Side-chain swaps in an antibody Fv against a tail fiber protein

The target is a tail fiber protein: MASILAPGNTAATSTDVVLAAGETATLGVYSAADGQLAGTMRFLVLMATPGADNVVADLTNHNRAVTVAGPGTFRVKRLASDGTAFGVFSEV

The starting Fv, numbered sequentially along each chain, is: VH: EVQLVQSGAEVKKPGSSVKVSCKASGYTFTNYKMHWVRQAPGQGLEWIGEIIPISGKTKYNQKFKDRATLTVDKSTSTAYMELSSLRSEDTAVYYCARFGRRSGINGFDVWGQGTLVTVSS VL: DIQMTQSPSSVSASVGDRVTITCKASQSVFFFYAWYQQKPGKSPKLLIYKANKLHSGVPSRFSDSGSGTDFTLTISSLQPEDFATYFCQQLFNKPITFGGGTKVEIK

Computed backbone of the complex, before any changes:
């Protein structure tokens, strides 16, 4: 495990997860305590492409983790919320 | 059925090296990280390091960084752990263990049977 | 490095007793932890991972509670086959670390 975005409820983007061909990673949300994502809290899983980041998944209360496959560079954008602070972890 | 089968017990002299094998069967070897853990007699578990079989990427416990080497042979679905400059305190049972993430399991879900390495003069 | 402090180091109990084992992390590991059972001469077996998720084939008498720094493994009604050593493990940061173990002895 590695934290790629510290728990918070402000808009922020994680550090990058760089995957080689054949590698996979699980990207998921975590908090300081057991809790539920606020209805407005949303995390966008992005894959970097030339000139843009493309949304390939989102993390919500019903879908708290996703597996992404390389090759590629991935990052997670937290949208601002007034709810419980959540961060993002990666497991390669 | 999923199995990890390790090489047999070894008796080594101080200053030598040992290489323990861990042959995987019953699953896609390149989909799961392999970890190595040791247990000295009557003591707890100590993590040595991990390897991602598809890429060969490794991470080591700093305690072992200069002495431990983790490798894989993808064609035989076999992981290896080599420990050099052996000392008597390296006497332990050495385990390989699979990390079950690809199966949705956040833990070491399959373990080898262990390999006793005895270091004595 | 995250230190995992496990207590008690041993416990003697009778069949049917409730046994509680605690593990304390030197910093929060959130829900990134697991519990293992090890019988003499055998490799460890995964019991519980990710906030009370029982691994396949583990009896329902095993449960855990807690998150962050303090975790408890409970055996609700001890059986003869539960004689073993139990370890907690944190999976949050590397190096991966284990508790020192709790030996459960049947009276």
């Amino acid at each position: 495990m590695a934290s790629i975005l510290a728990p918070g409820n402000t808009a922020a983007t994680s550090t990058d997860v760089v995957l080689a061909a054949g590698e996979t990673a699980t990207l998921g949300v975590y908090s300081a305590a057991d809790g539920q994502l606020a209805g407005t809290m949303r995390f966008l899983v992005l894959m970097a492409t030339p000139g843009a980041d493309n949304v390939v998944a989102d993390l919500t209360n019903h879908n708290r983790a996703v597996t992404v496959a390389g090759p590629g560079t991935f990052r997670v954008k937290r949208l601002a919320s007034d709810g419980t602070a959540f961060g993002v972890f990666s497991e390669v | 059925e999923v199995q990890l089968v390790q090489s047999g017990a070894e008796v080594k002299k101080p200053g030598s090296s040992v290489k323990v094998s861990c042959k995987a069967s019953g699953y896609t070897f390149t989909n799961y990280k392999m970890h190595w853990v040791r247990q000295a007699p009557g003591q707890g578990l100590e993590w040595i390091g991990e390897i991602i079989p598809i890429s060969g990427k490794t991470k080591y416990n700093q305690k072992f960084k200069d002495r431990a080497t983790l490798t894989v042979d993808k064609s035989t679905s076999t992981a290896y752990m080599e420990l050099s400059s052996l000392r008597s305190e390296d006497t332990a049972v050495y385990y390989c263990a699979r990390f079950g993430r690809r199966s949705g399991i956040n833990g070491f879900d399959v373990w080898g049977q262990g390999t006793l390495v005895t270091v004595s003069s | 490095d995250i230190q995992m402090t496990q207590s008690p180091s041993s416990v003697s109990a009778s069949v049917g007793d409730r046994v509680t084992i605690t593990c304390k992390a030197s910093q929060s590991v959130f829900f990134f932890y697991a519990w293992y059972q090890q019988k003499p001469g055998k490799s460890p077996k995964l019991l519980i991972y990710k906030a009370n998720k029982l691994h396949s084939g583990v009896p329902s008498r095993f449960s855990d509670s807690g998150s962050g720094t303090d975790f408890t493994l409970t055996i609700s009604s001890l059986q003869p086959e539960d004689f073993a050593t139990y370890f907690c493990q944190q999976l949050f940061n590397k190096p991966i670390t284990f508790g020192g173990g709790t030996k459960v002895e049947i009276k």

All structures and binding outcomes here are computed predictions, not experimental measurements.

The first candidate swaps VH arginine 101 to tyrosine and VL phenylalanine 30 to tyrosine, and is predicted to bind far worse than the start. VH Arg101 hydrogen-bonds to target Thr24, Thr26 and the Glu91 backbone, while VL Phe30 rests against target Tyr30, Ser31 and Ala32. The variant cannot be placed reliably, so its contacts are unknown. Losing the arginine's bonds is a plausible cause, but the swaps are not separated.

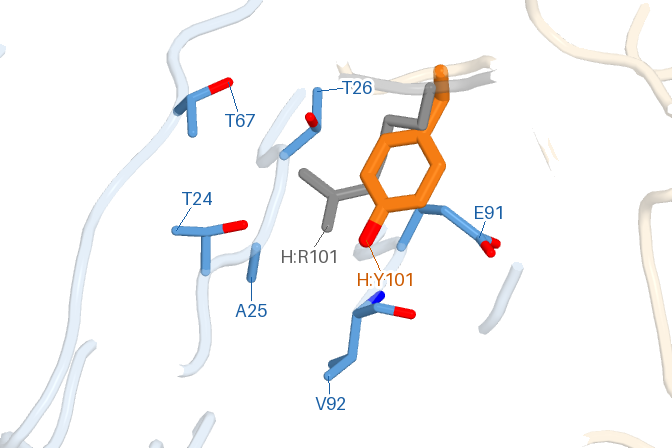
VH arginine 101 to tyrosine is overlaid on the earlier pose near target Thr24, Thr26 and Glu91, with the old side chain gray, the new one orange and target residues blue. Only one of the repeated predictions is pictured each time, with dashes for its possible hydrogen bonds; the discussion ignores those that don't recur across predictions.

Swapping VH isoleucine 52 to lysine makes predicted affinity fall sharply. The isoleucine lies against target Val92, and no dependable binding position emerges with lysine. A charged group probably suits this nonpolar contact poorly.

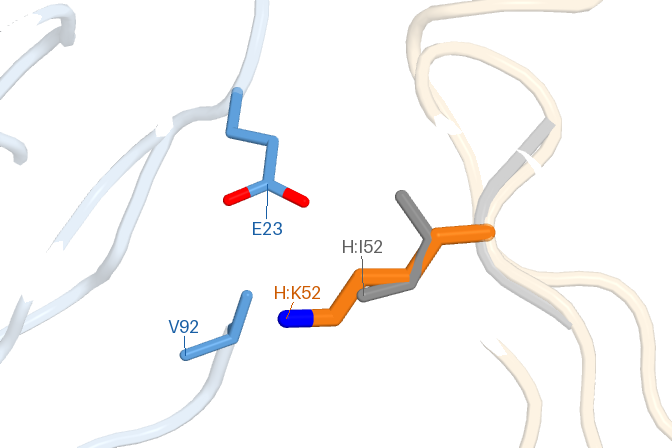
VH isoleucine 52 to lysine is overlaid on the earlier pose beside target Glu23 and Val92.

With VH lysine 57 to arginine, computed binding goes up, and this candidate becomes the running best. The lysine both presses against target Glu23 and forms a salt bridge with it; the arginine keeps the salt bridge. Its broad guanidinium group may pair better with the carboxylate, although the contacts alone do not explain the gain.

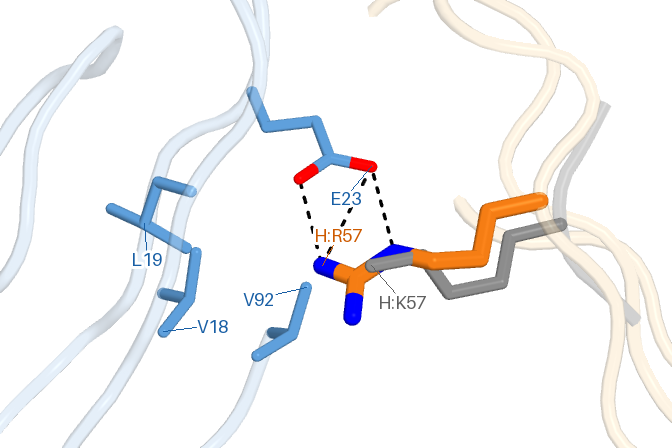
VH lysine 57 to arginine is shown with target Val18, Leu19, Glu23 and Val92.

VL phenylalanine 92 to tryptophan is predicted to bind better and is carried forward. In CDR-L3, the phenylalanine touches target Ser3 and Tyr30, whereas the larger indole also reaches Met1 and Phe89. VL Leu91 gains a backbone-to-backbone hydrogen bond with target Met1. These additions apparently outweigh the loss of VH Arg101's bond to the target Glu91 backbone, and of packing by VL Phe30 on target Pro7 and VL Phe32 on target Tyr30.

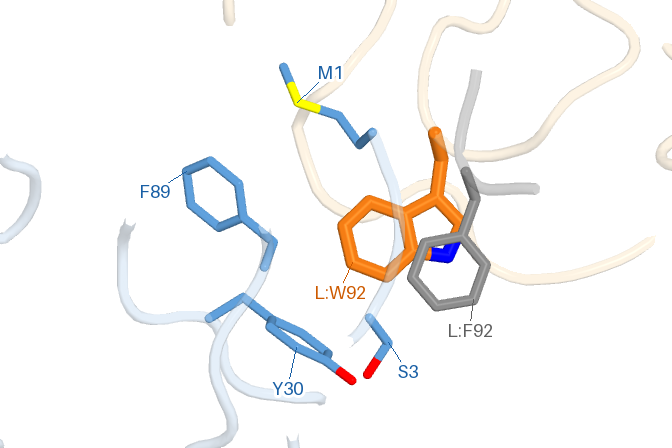
VL phenylalanine 92 to tryptophan is shown with target Met1, Ser3, Tyr30 and Phe89.

A candidate combining VL phenylalanine 30 to threonine with VL phenylalanine 32 to leucine is far inferior by the score. Where VL Phe30 covers target Tyr30, Ser31 and Ala32, threonine only grazes Tyr30 and Asp34. VL Leu32 keeps target Met1 but loses Phe89. Both smaller CDR-L1 side chains give up packing, so either could contribute.

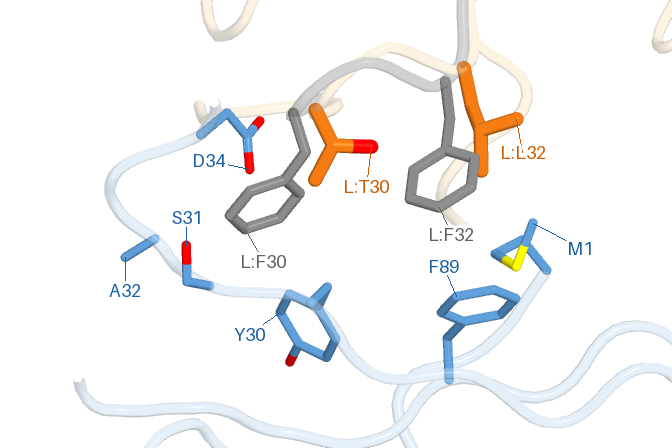
VL phenylalanine 30 to threonine and phenylalanine 32 to leucine appear with target Met1, Tyr30, Ser31, Ala32, Asp34 and Phe89.

When VH phenylalanine 99 to leucine accompanies VL phenylalanine 32 to methionine, computed binding goes down steeply. VH Phe99 sits against target Glu91, which leucine hardly reaches, and VH Arg101 loses its bond to the target Thr24 backbone. VL Met32 retains target Met1 without Phe89, as leucine does there. This suggests that a ring is better able to span both, though its share of the outcome is unresolved.

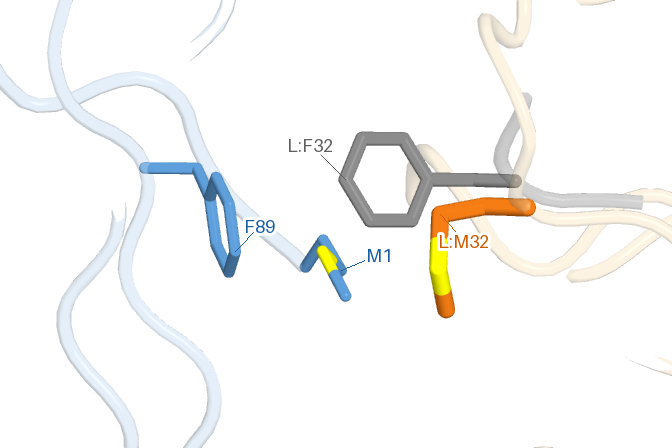
VL phenylalanine 32 to methionine is shown with target Met1 and Phe89.

The next candidate swaps VH asparagine 106 to tyrosine and VL isoleucine 96 to tyrosine. Predicted affinity rises, and both enter the running best. VH Tyr106 packs against target Met1, which the asparagine only brushes. VL Tyr96 hydrogen-bonds to that residue's backbone, where isoleucine has no lasting target contact. VH Arg101 regains its bond to the target Glu91 backbone, while VH Arg57 loses one to the target Val18 backbone. Closer enclosure of the target's N-terminus may explain the gain, but neither tyrosine can take sole credit.

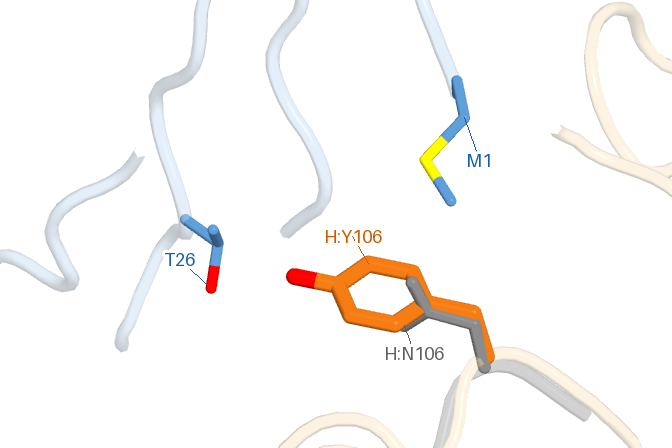
VH asparagine 106 to tyrosine is shown with target Met1 and Thr26.

VH arginine 101 to phenylalanine is expected to hurt binding. The ring lies against target Met1, Thr26 and Glu91, but cannot supply the arginine's hydrogen bonds to Thr24, Thr26 and the Glu91 backbone. Packing seems an inadequate substitute at this polar patch, even though VH Lys33 gains packing with target Val92 and VH Arg57 recovers its bond to target Val18.

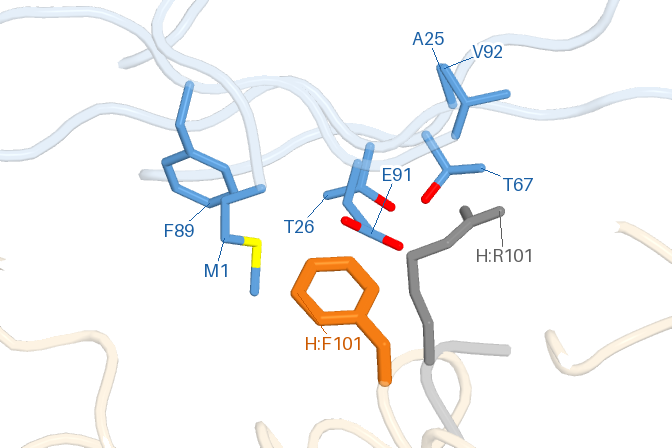
VH arginine 101 to phenylalanine appears among target residues including Met1, Thr26 and Glu91.

Swapping VH isoleucine 54 to lysine gives a candidate predicted to bind worse. Both side chains lie against target Gly22 and Glu23, and the lysine forms no salt bridge despite the nearby acid. The contacts do not explain the decline; isoleucine may simply fit this loop more closely.

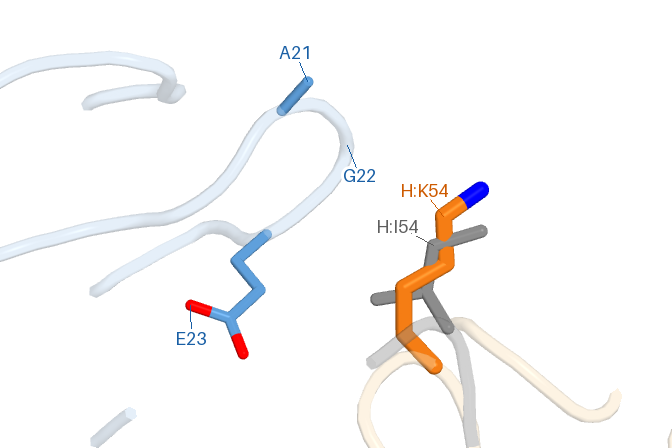
VH isoleucine 54 to lysine is shown with target Ala21, Gly22 and Glu23.

VL lysine 94 to histidine leaves computed binding about the same and is not kept. The lysine only skims target Met1, and histidine makes no persistent contact, so there appears to be little interaction to lose.

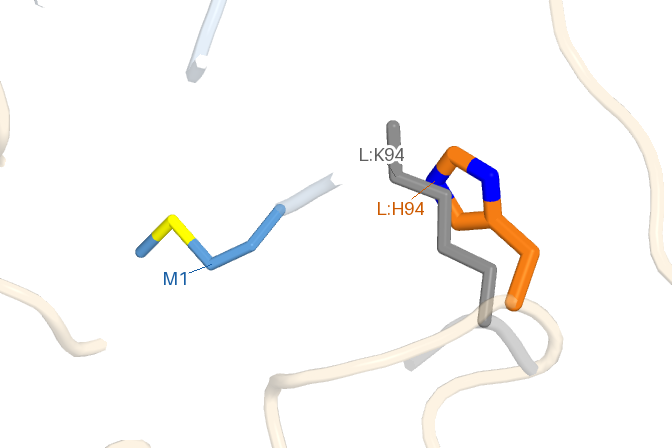
VL lysine 94 to histidine is shown beside target Met1.

With VH arginine 57 to tyrosine and VH arginine 101 to glycine together, predicted affinity falls greatly. The tyrosine forfeits the salt bridge to target Glu23, and the glycine reduces a hydrogen-bond network to a faint touch on target Thr26. VH Glu50 also ends up near target Glu91, so repulsion between acids may compound the removal of both positive charges.

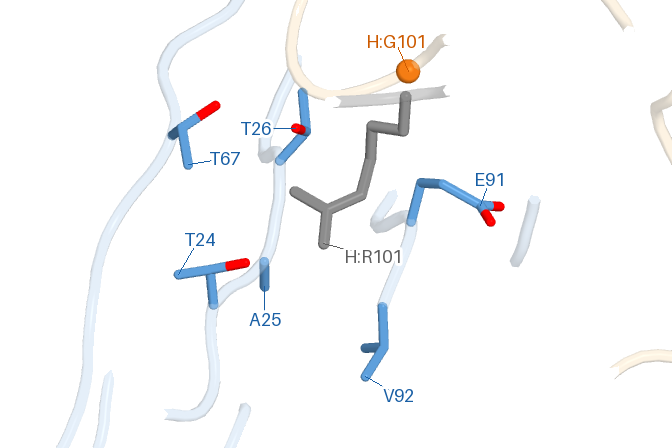
VH arginine 101 to glycine appears with target residues including Thr24, Thr26 and Glu91.

VH arginine 102 to phenylalanine is roughly level by the score, and the running best stands. The arginine's hydrogen bond to target Thr24 disappears and the ring finds no stable partner, while VH Arg57 gains a bond to the target Val18 backbone. Either these changes offset each other or the lost bond contributes little.

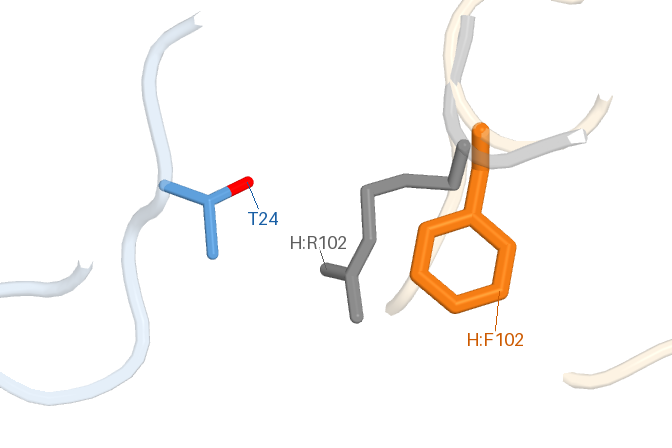
VH arginine 102 to phenylalanine is shown beside target Thr24.

For VH isoleucine 54 to leucine, computed binding goes down. Leucine still meets target Gly22 and Glu23, but neighbouring VH Ser55 no longer packs against that glutamate. Since both leucine and lysine fall short, the position probably depends on isoleucine's beta-branched shape as well as its nonpolar character.

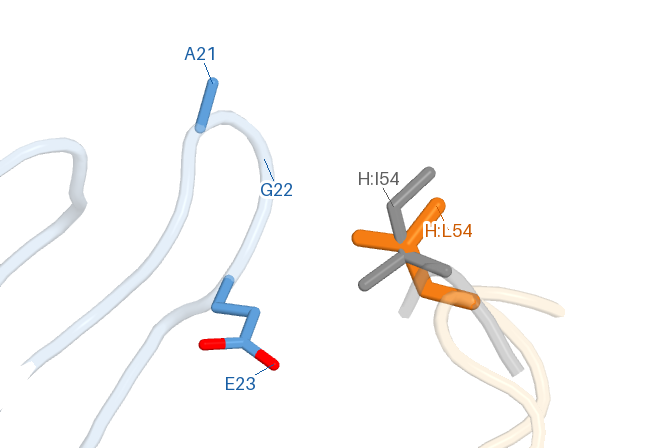
VH isoleucine 54 to leucine is shown with target Ala21, Gly22 and Glu23.

The candidate carrying VH tyrosine 106 to arginine is inferior by the score. Arginine preserves contact with target Met1 and adds packing and a salt bridge with Glu91. However, VH Lys33 loses its own bridge to that glutamate, and VH Ile52 loses contact with target Val92. The new charge seems to displace an existing partner, illustrating that an added salt bridge need not be a net gain.

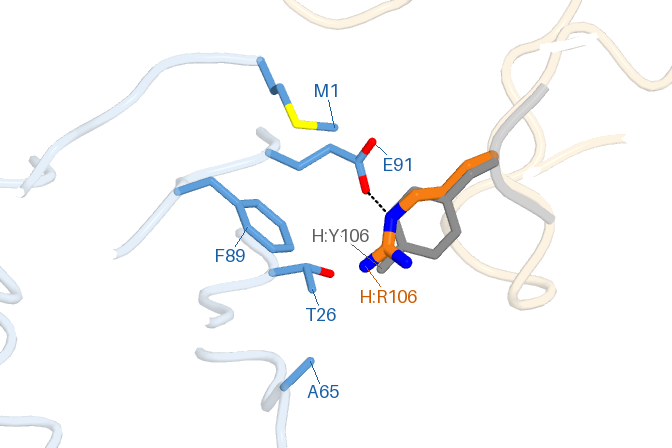
VH tyrosine 106 to arginine appears with target residues including Met1, Phe89 and Glu91.

Pairing VH arginine 101 to valine with VL tryptophan 92 to phenylalanine is expected to hurt binding severely. Valine touches target Met1, Thr26 and Glu91 without the arginine's hydrogen bonds, and VH Glu50 again approaches target Glu91. The smaller VL ring gives up target Met1 and Phe89. Both losses probably matter, despite new packing between VH Arg102 and target Thr67.

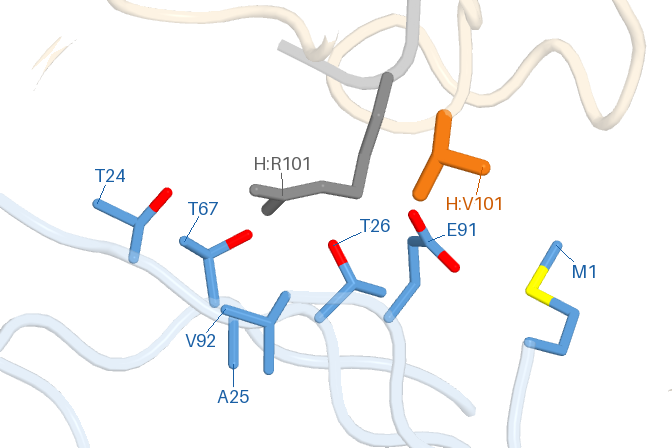
VH arginine 101 to valine appears with target residues including Met1, Thr24, Thr26 and Glu91.

A candidate with VH isoleucine 54 to glutamate and VL tryptophan 92 to phenylalanine is predicted to bind far worse. Glutamate keeps contact with target Gly22 and Glu23, but sets one acid beside another and lacks isoleucine's shape. VL Phe92 again loses target Met1 and Phe89, although VL Phe30 and Phe32 recover target Pro7 and Tyr30, respectively. The reversion undoes an earlier gain, so the decline cannot be assigned to glutamate alone.

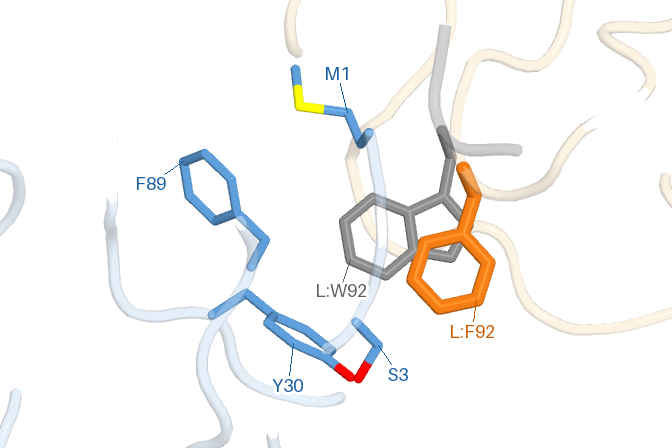
VL tryptophan 92 to phenylalanine is shown with target Met1, Ser3, Tyr30 and Phe89.

On swapping VH arginine 101 to glycine and VL lysine 53 to asparagine, predicted affinity falls. Glycine retains none of the arginine's steady contacts with target Thr24, Ala25, Thr26 and Glu91. Neither residue at VL position 53 engages the target consistently, making the missing arginine the likelier cause.

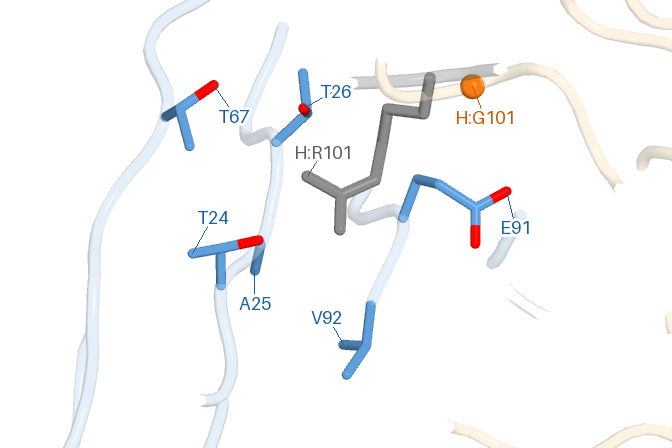
VH arginine 101 to glycine is shown with target Thr24, Ala25, Thr26, Thr67, Glu91 and Val92.

The overall best carries VH lysine 57 to arginine, VH asparagine 106 to tyrosine, VL phenylalanine 92 to tryptophan and VL isoleucine 96 to tyrosine. It is predicted to bind far better than the start, with a confidently modelled interface.

Its sequence is: VH: EVQLVQSGAEVKKPGSSVKVSCKASGYTFTNYKMHWVRQAPGQGLEWIGEIIPISGRTKYNQKFKDRATLTVDKSTSTAYMELSSLRSEDTAVYYCARFGRRSGIYGFDVWGQGTLVTVSS VL: DIQMTQSPSSVSASVGDRVTITCKASQSVFFFYAWYQQKPGKSPKLLIYKANKLHSGVPSRFSDSGSGTDFTLTISSLQPEDFATYFCQQLWNKPYTFGGGTKVEIK

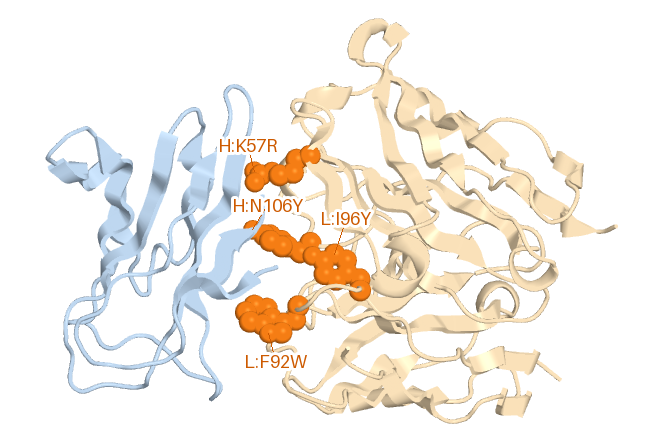
The whole final complex shows the target in pale blue, the binder in pale orange and side chains that differ from the start as orange spheres.

Against this target, the predictions favor large aromatic side chains around its N-terminus and the adjoining surface. VL Trp92 spans target Met1, Ser3, Tyr30 and Phe89, VL Phe32 meets target Met1 and Phe89, and VL Phe30 covers target Tyr30 to Ala32. VH Tyr106 and VL Tyr96, favored as a pair, add packing and a hydrogen bond at target Met1, whose backbone also bonds to that of VL Leu91.

At the polar part of the site, the predictions favor well-placed positive side chains: VH Arg101 bonding to target Thr24, Thr26 and the Glu91 backbone, VH Arg57 pairing with target Glu23, and VH Lys33 with target Glu91. Beside them, nonpolar packing comes from VH Ile52 on target Val92, VH Ile54 on target Gly22 and Glu23, and VH Phe99 on target Met1 and Glu91. VH position 102 and VL position 94 tolerate the swaps tried. The predictions argue against replacing VH Arg101, shrinking the aromatic contacts, putting charge at VH position 52 or 54, substituting even leucine at the latter, and adding a competitor for target Glu91 at VH position 106.